A minibinder against bacterial UDP-glucose 4-epimerase

The surface covered by this binder runs across a helix, an exposed strand edge and neighbouring loops of bacterial UDP-glucose 4-epimerase. The 70-residue binder lays its first helix against the target's helix, pairs its third strand with the strand edge, and extends a long loop over an adjoining nonpolar patch. All structures and binding effects here come from computation, not experiment.

Target sequence: MGRRESLAVFGNDYPTEDGTGVRDYIHVMDLADGHVVAMEKLADKSGVHIYNLGAGVGSSVLDVVNAFSKACGKPINYHFAPRRDGDLPAYWADASKADRELNWRVTRTLDEMAQDILALAVTPSAGIPRLRTLL

Starting binder: MTLRERIVRGLLEGKTILRFRDKKTGAVLSLRTKFPPPEFGIPTPSKLIFENDEPVDFDIDNVEDVTDEQ

Co-folded model of the target and the binder:
Amino acid sequence: MGRRESLAVFGNDYPTEDGTGVRDYIHVMDLADGHVVAMEKLADKSGVHIYNLGAGVGSSVLDVVNAFSKACGKPINYHFAPRRDGDLPAYWADASKADRELNWRVTRTLDEMAQDILALAVTPSAGIPRLRTLL
Amino acid sequence: MTLRERIVRGLLEGKTILRFRDKKTGAVLSLRTKFPPPEFGIPTPSKLIFENDEPVDFDIDNVEDVTDEQ
């Protein structure tokens, strides 16, 4: 008998819009583009250059759940669990240095992240590298 | 395989250092990435550390991946 697992959502009483934790999520292709731009713009510069590569905005755990539910066309089972020690209510990257100095910023949405992860899980068949290991 | 595709593969394989050699000059660039573990299969923000001791005219369209070489 197949039994669907329920996703644990750690904390539902944070001082955030919906009570769940808020984090920055970034599409792997946007992350890779940041590395390419860094090589393009920094190869002729000496020294150590450090950048945060992130979306620069927060999404709640329930926003992520809703993005996956929309992408797969059905509700995601989840339940609330106690906060994890050390979890912050909200955190997102300050990527303004990469925006200013590299002219780099994300171009993909949370919905696209969910869609692309699900597509990789269902159809890992092309000769082009697929992102199966994201699961 | 493009540079972008090589970087995507390295990131998905969990590599924290990627190294590329310019085929014409032999110069090697390294990118170090620190990131927390992904959540829900989605990457979280990374700190990219680019170190370059000897600036060169680096042609990103003419490189080879040397991440696993010594």

Each trial is compared with the template, the best design so far. Substitutions and numbered positions refer to the binder, while a residue written like M39 is the target's unless marked otherwise.

Problem. With L to F at position 3, R to L at position 4 and F to N at position 20, is the binder predicted to lose affinity?

Solution. Yes, predicted affinity falls. In the binder's helix, phenylalanine covers V36 and M39 as leucine did, but position 4 trades its salt bridge with D33 for nonpolar contact with A32 and V36. On the first strand, asparagine hardly reaches M39. Leaving D33 without a polar partner may be costly, though no substitution is isolated here.

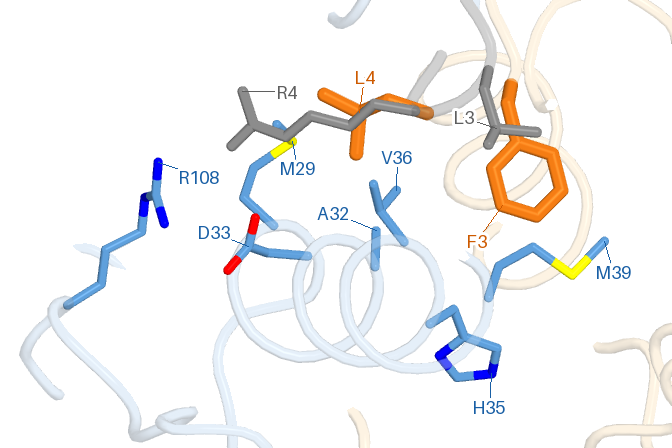
R to L at position 4 and L to F at position 3 near target D33, V36 and M39, with old side chains gray, new ones orange and target residues blue. Here and below, any dashes link polar atoms that lie close in one sampled model; the text follows the consensus of the predictions, so the two can differ.

Problem. Does F to L at position 50 weaken or strengthen modelled binding?

Solution. It strengthens it in the model. This third-strand residue gives up A43 but keeps M39, L42 and its backbone hydrogen bond with H49. A smaller, more flexible side chain may fit better between the target's helix and strand. This variant becomes the template.

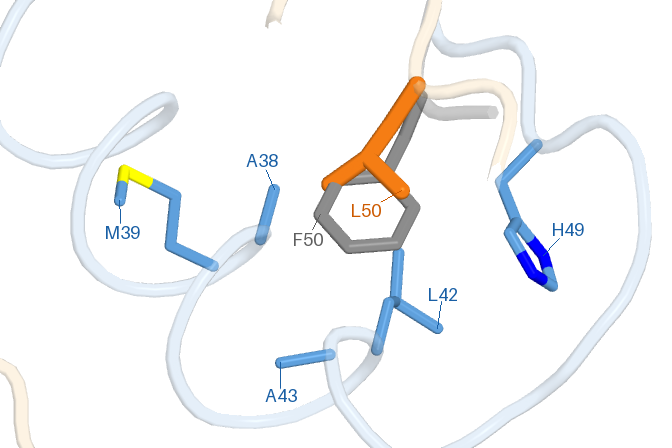
F to L at position 50, with target M39, L42, A43 and H49.

Problem. Would N to Q at position 52 be expected to bind better or worse than the template?

Solution. Neither; the prediction is about the same. Just past the third strand, asparagine hydrogen-bonds to the backbone of L42, A43 and K45. Glutamine loses those bonds but lies against K45 and S46 and keeps the backbone bond to G47, so packing may compensate. The template stays.

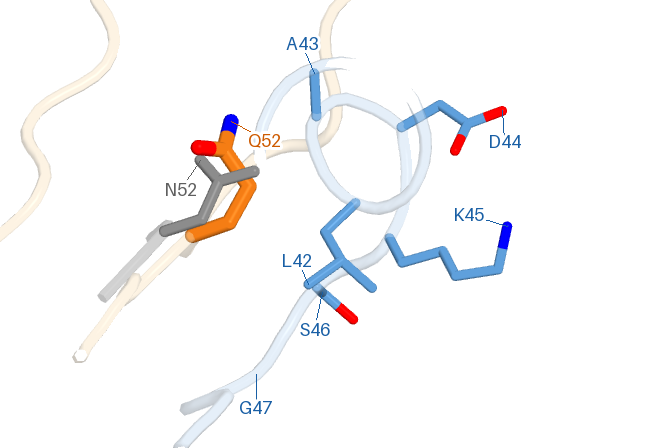
N to Q at position 52, with target L42 through G47.

Problem. Is the design a worse predicted binder after E to H at position 51?

Solution. Yes, it is predicted to bind worse. Both side chains rest on V48 from the third strand, so the local contacts do not explain the decline. Elsewhere, position 7 loses V36 and position 48 loses A38. Glutamate stays.

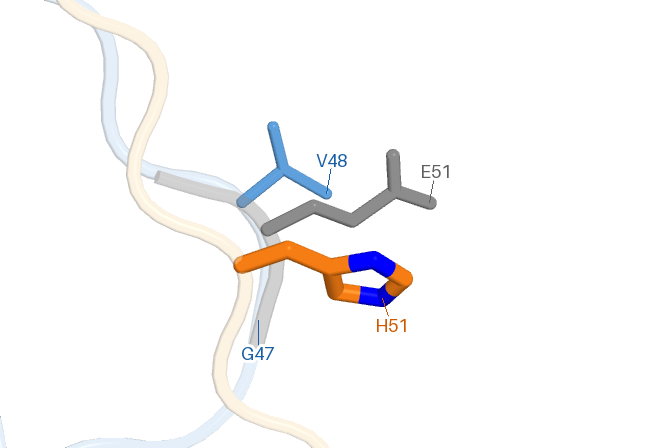
E to H at position 51, with target G47 and V48.

Problem. Do L to W at position 11, L to R at position 12 and N to I at position 52 cost predicted affinity?

Solution. No, predicted affinity rises. On the binder's helix, tryptophan meets V28 in place of L31, A32 and H35, while arginine leaves V28 and I128 and only grazes L120. Isoleucine replaces the side-chain hydrogen bonds at position 52 with packing against A43, K45 and S46, and position 56 gains a backbone bond to D44. The credit cannot be divided, and all three enter the template.

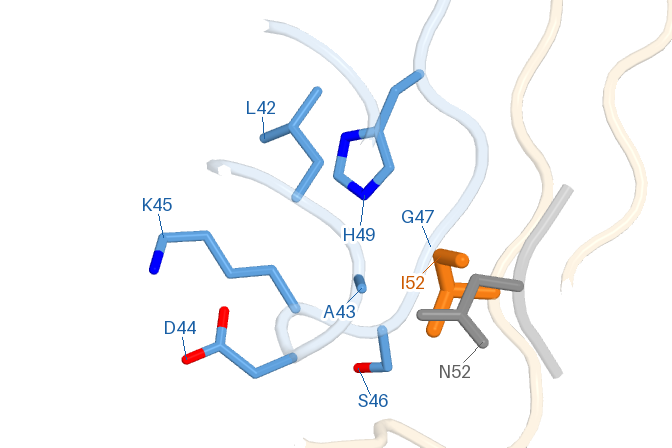
N to I at position 52, with target A43, K45, S46 and G47.

Problem. Do L to Y at position 3, E to R at position 39 and P to K at position 43 weaken or strengthen computed binding?

Solution. They weaken computed binding greatly. Tyrosine keeps the contacts of leucine, but in the long loop, position 39 loses its salt bridge with R84. Proline had backbone-bonded to I26 and nestled against I26, V28 and L31; lysine instead sits by Y25 and L135, close to R84. Two new positive charges in a loop that faces an arginine plausibly displace it. None is kept.

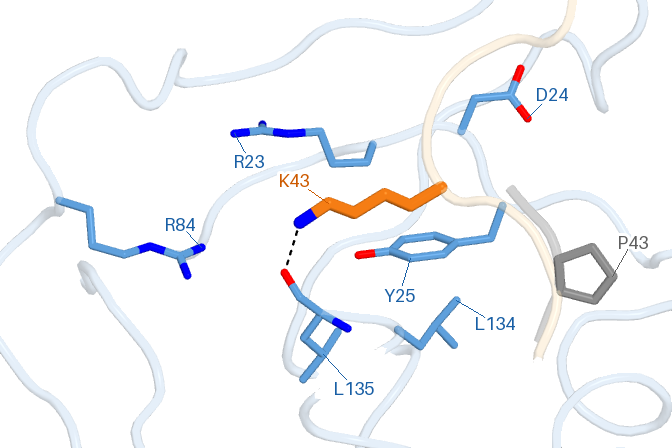
P to K at position 43, with the old binder laid onto the new pose beside target Y25, R84 and L135.

Problem. Would F to Y at position 40, P to G at position 45 and I to N at position 52 be expected to bind better or worse?

Solution. Neither; they are predicted to match the template, which stays. Tyrosine loses Y25 and V64 but hydrogen-bonds to the backbone of A8. Glycine exchanges proline's packing on D24, G54 and A93 for a backbone bond with D24, and asparagine recovers its earlier hydrogen bonds. Gains and losses may cancel.

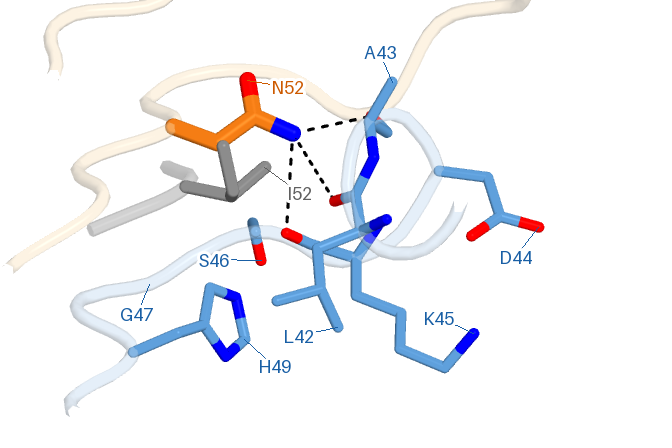
I to N at position 52, with target L42, A43, K45 and S46.

Problem. Is the design a worse predicted binder after V to K at position 8, L to F at position 29 and I to W at position 42?

Solution. Yes, far worse in the model. Lysine keeps V28 and adds M29, while phenylalanine on the second strand loses M39. In the long loop, isoleucine touched Y25, F68 and I117; tryptophan shifts to M113, I117 and L134. The binder's T33 also loses its hydrogen bond to H35. Extra bulk may unseat the interface, though no single cause is established. All three are dropped.

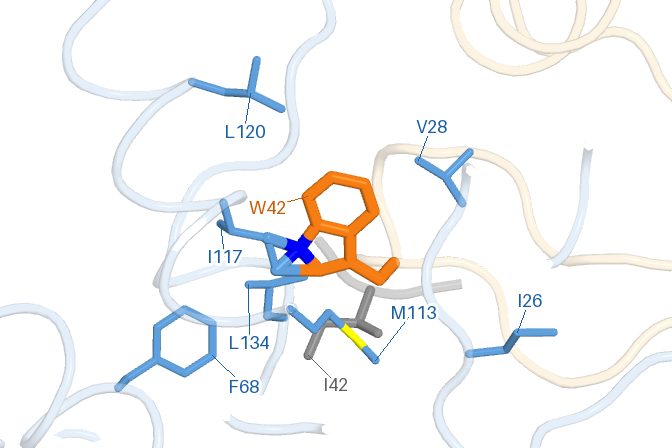
I to W at position 42, with target F68, M113, I117 and L134.

Problem. Does I to A at position 52 lose predicted affinity?

Solution. Yes, the computed affinity drops. The backbone bond to G47 survives, but the packing against A43, K45 and S46 disappears. Asparagine, glutamine and isoleucine all reach this target loop, so alanine is probably too short. Isoleucine stays.

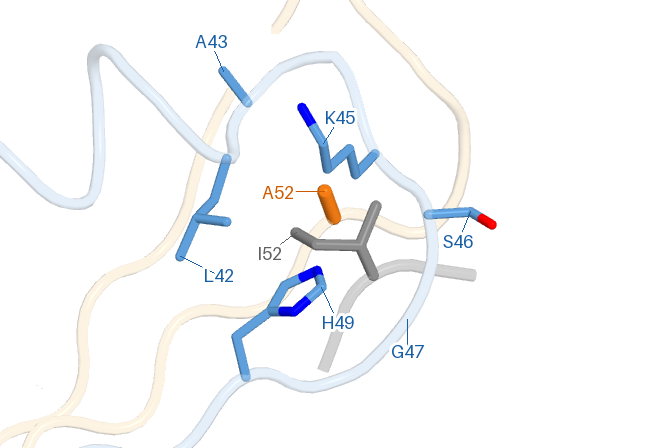
I to A at position 52, with target A43, K45, S46 and G47.

Problem. Do T to Q at position 44, P to A at position 45 and I to V at position 60 weaken or strengthen modelled binding?

Solution. They strengthen it in the model. Threonine only brushed D24 and I26, whereas the longer glutamine lies against R23 and Y25. Alanine gives up G54 and A93 but, unlike proline, has a backbone NH, and it forms a backbone bond with D24. Valine, in a later loop, touches V36 and M39 as well as E40. Any of these may contribute, and together they make the new template.

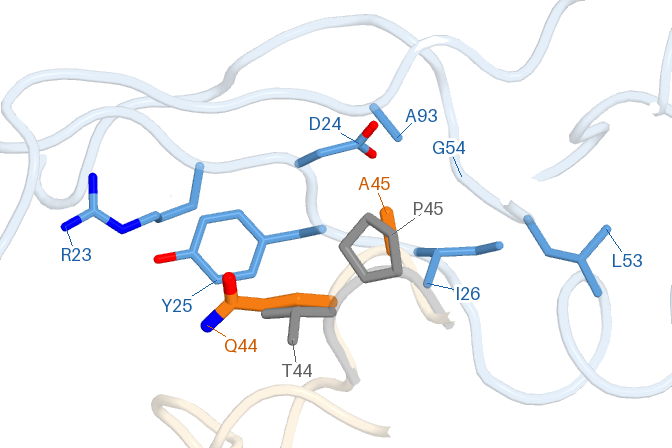
P to A at position 45 and T to Q at position 44, with target R23, D24 and Y25.

Problem. Would I to M at position 7 be expected to bind better or worse?

Solution. Neither; predicted binding is about the same. Methionine reaches from the binder's helix beyond A32 to H35 and V36, but position 3 loses M39. Wider contact need not bring a gain, and isoleucine stays.

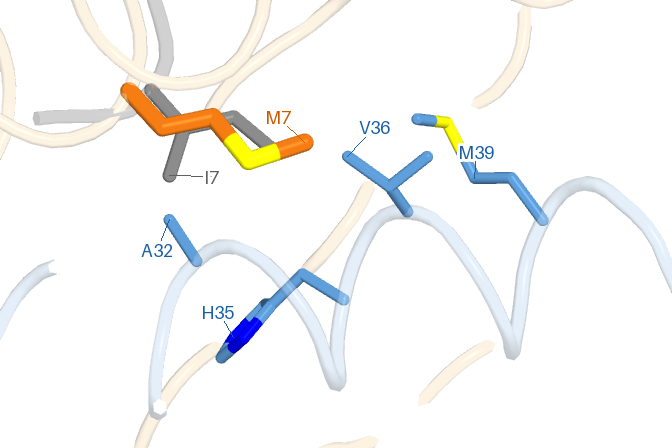
I to M at position 7, with target A32, H35 and V36.

Problem. Is the design a worse predicted binder after I to F at position 7, S to T at position 46 and L to F at position 48?

Solution. Yes, much worse by prediction. Threonine keeps serine's contact with L31 and backbone bond to L53. Phenylalanine at position 7 adds H35, V36 and M39, and the one at position 48 adds A38, but the binder's W11 loses L31, A32 and H35. Two rigid rings around H35 may crowd the tryptophan out. The template stands.

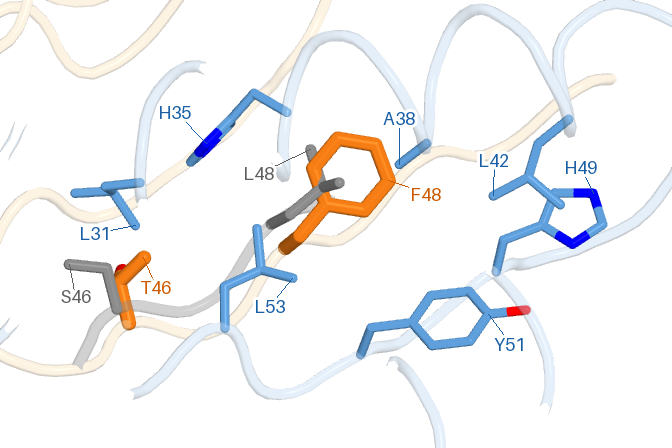
L to F at position 48 and S to T at position 46, with target L31, H35, A38 and L53.

Problem. Do I to R at position 7, E to D at position 39 and L to F at position 50 cost predicted affinity?

Solution. Yes, the predicted loss is large. Arginine brings charge against A32 and H35, and the binder's W11 loses L31 and A32. Aspartate retains the R84 salt bridge and adds a hydrogen bond to Y25. Phenylalanine adds M39, yet reverses an earlier favorable substitution, which probably accounts for part of the loss. None is carried forward.

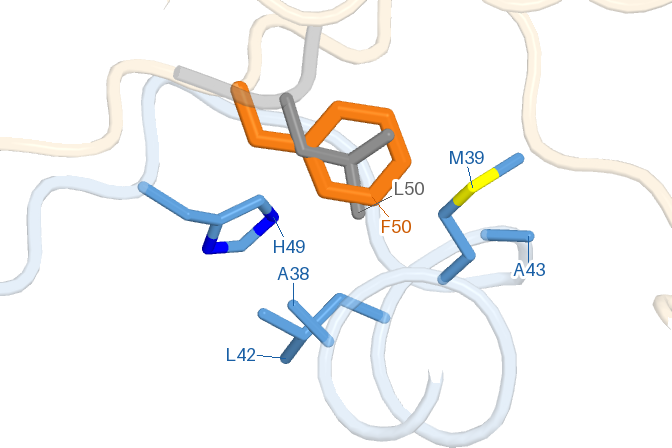
L to F at position 50, with target A38, M39 and L42.

Problem. Does F to Y at position 40, on its own, weaken or strengthen computed binding?

Solution. Neither; computed binding holds steady. The ring still sits among L7, Y25, V61 and V64, losing only F68. This nonpolar patch seems to tolerate a hydroxyl without rewarding it. Phenylalanine stays.

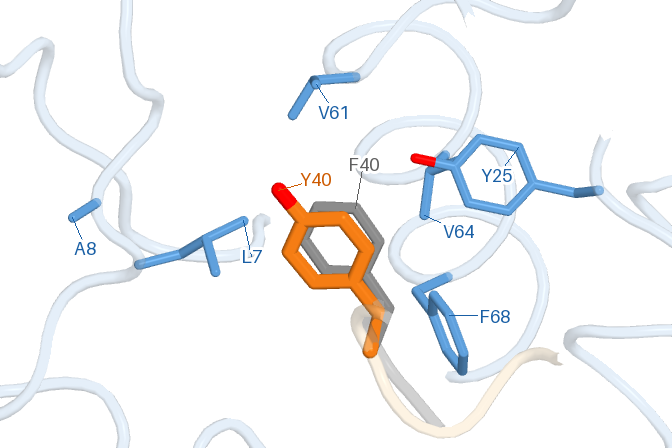
F to Y at position 40, with target L7, Y25, V61, V64 and F68.

Problem. Would L to V at position 3 be expected to bind better or worse?

Solution. Neither; it matches the template in the model. The shorter side chain keeps V36 and loses M39, suggesting that this end of the binder's helix contributes little. Leucine stays.

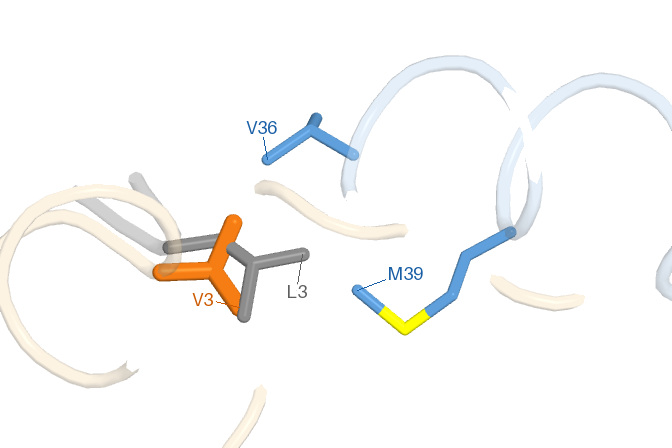
L to V at position 3, with target V36 and M39.

Problem. Is the design a worse predicted binder after W to L at position 11, F to Y at position 40 and I to S at position 52?

Solution. Yes, it is predicted to bind worse. Leucine touches the same residues that tryptophan covers in this template, V28, L31, A32 and H35. Tyrosine, neutral alone, loses Y25 and bonds to the A8 backbone. Serine sheds the packing on A43, K45 and S46 just as alanine did, making it the likeliest cause, though not an isolated one. The template is unchanged.

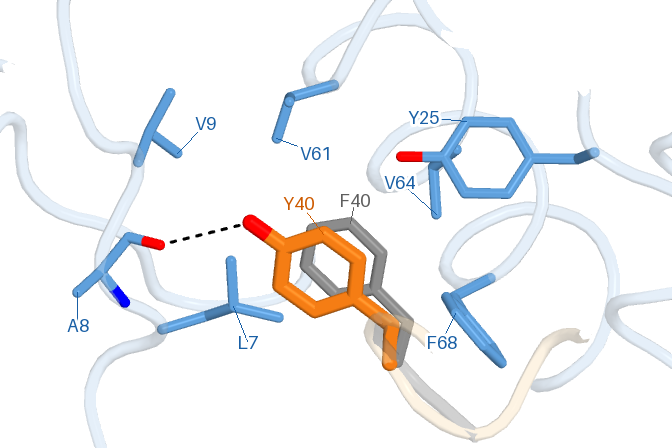
F to Y at position 40, with target L7, A8, Y25 and V61.

Problem. Does L to M at position 48 lose predicted affinity?

Solution. No, predicted affinity is preserved. Methionine keeps H35, L53 and the backbone bond to Y51, and adds packing against A38 and Y51. A flexible nonpolar chain apparently fits here as well as leucine, which stays.

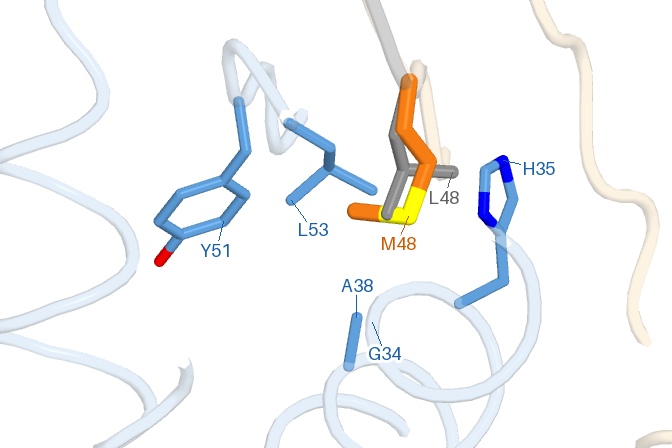
L to M at position 48, with target H35, A38, Y51 and L53.

Problem. Do L to G at position 3, R to Q at position 4 and F to Y at position 20 weaken or strengthen modelled binding?

Solution. Neither; modelled binding is steady. Glycine scarcely meets V36, and tyrosine scarcely meets M39. Glutamine replaces the salt bridge to D33 with a hydrogen bond. Set beside the first trial, this suggests that a polar partner for D33 may suffice without a charge. The template stays.

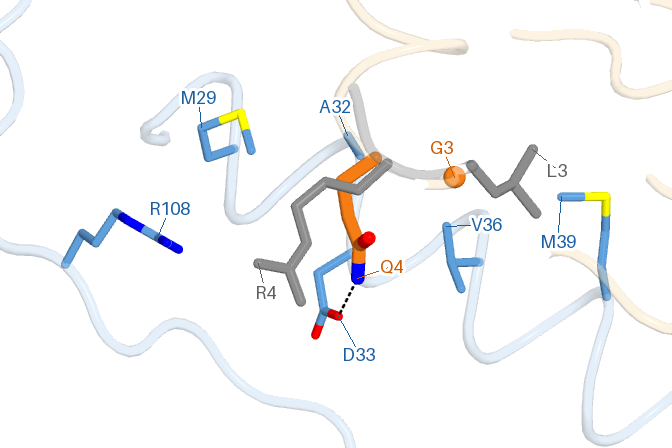
R to Q at position 4 and L to G at position 3, with target D33, V36 and M39.

The best design overall comes from the tenth trial and carries the binder residues W11, R12, Q44, A45, L50, I52 and V60. It is predicted to bind far better than the starting design, with a confidently modelled interface.

Final binder: MTLRERIVRGWREGKTILRFRDKKTGAVLSLRTKFPPPEFGIPQASKLILEIDEPVDFDVDNVEDVTDEQ

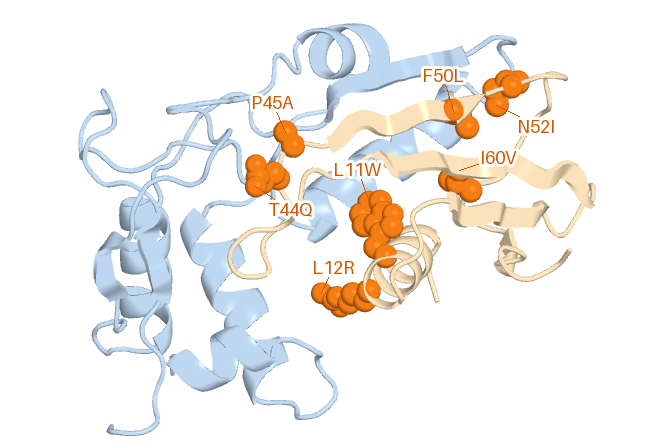
The final complex, with the target pale blue, the binder pale orange and side chains that differ from the start as orange spheres.

What does this target want from a binder? The predictions favor a strand whose positions 46, 48 and 50 pair with L53, Y51 and H49, with leucine or methionine at 48, leucine at 50 and glutamate rather than histidine at 51. Position 52 does best with a side chain that reaches the loop around K45. On the helix, they favor a polar partner for D33 at position 4, isoleucine or methionine at 7 and a large nonpolar residue at 11, while position 3 is forgiving. In the long loop, the favored design has an acid at 39 facing R84, an aromatic ring at 40, isoleucine at 42, proline at 43, glutamine at 44 and a backbone free to bond with D24 at 45.

The predictions disfavor phenylalanine at position 50 and very short side chains at 52. Less certainly, because these substitutions came in groups, they also argue against positive charge near R84, tryptophan at 42, and added rings or charge around H35.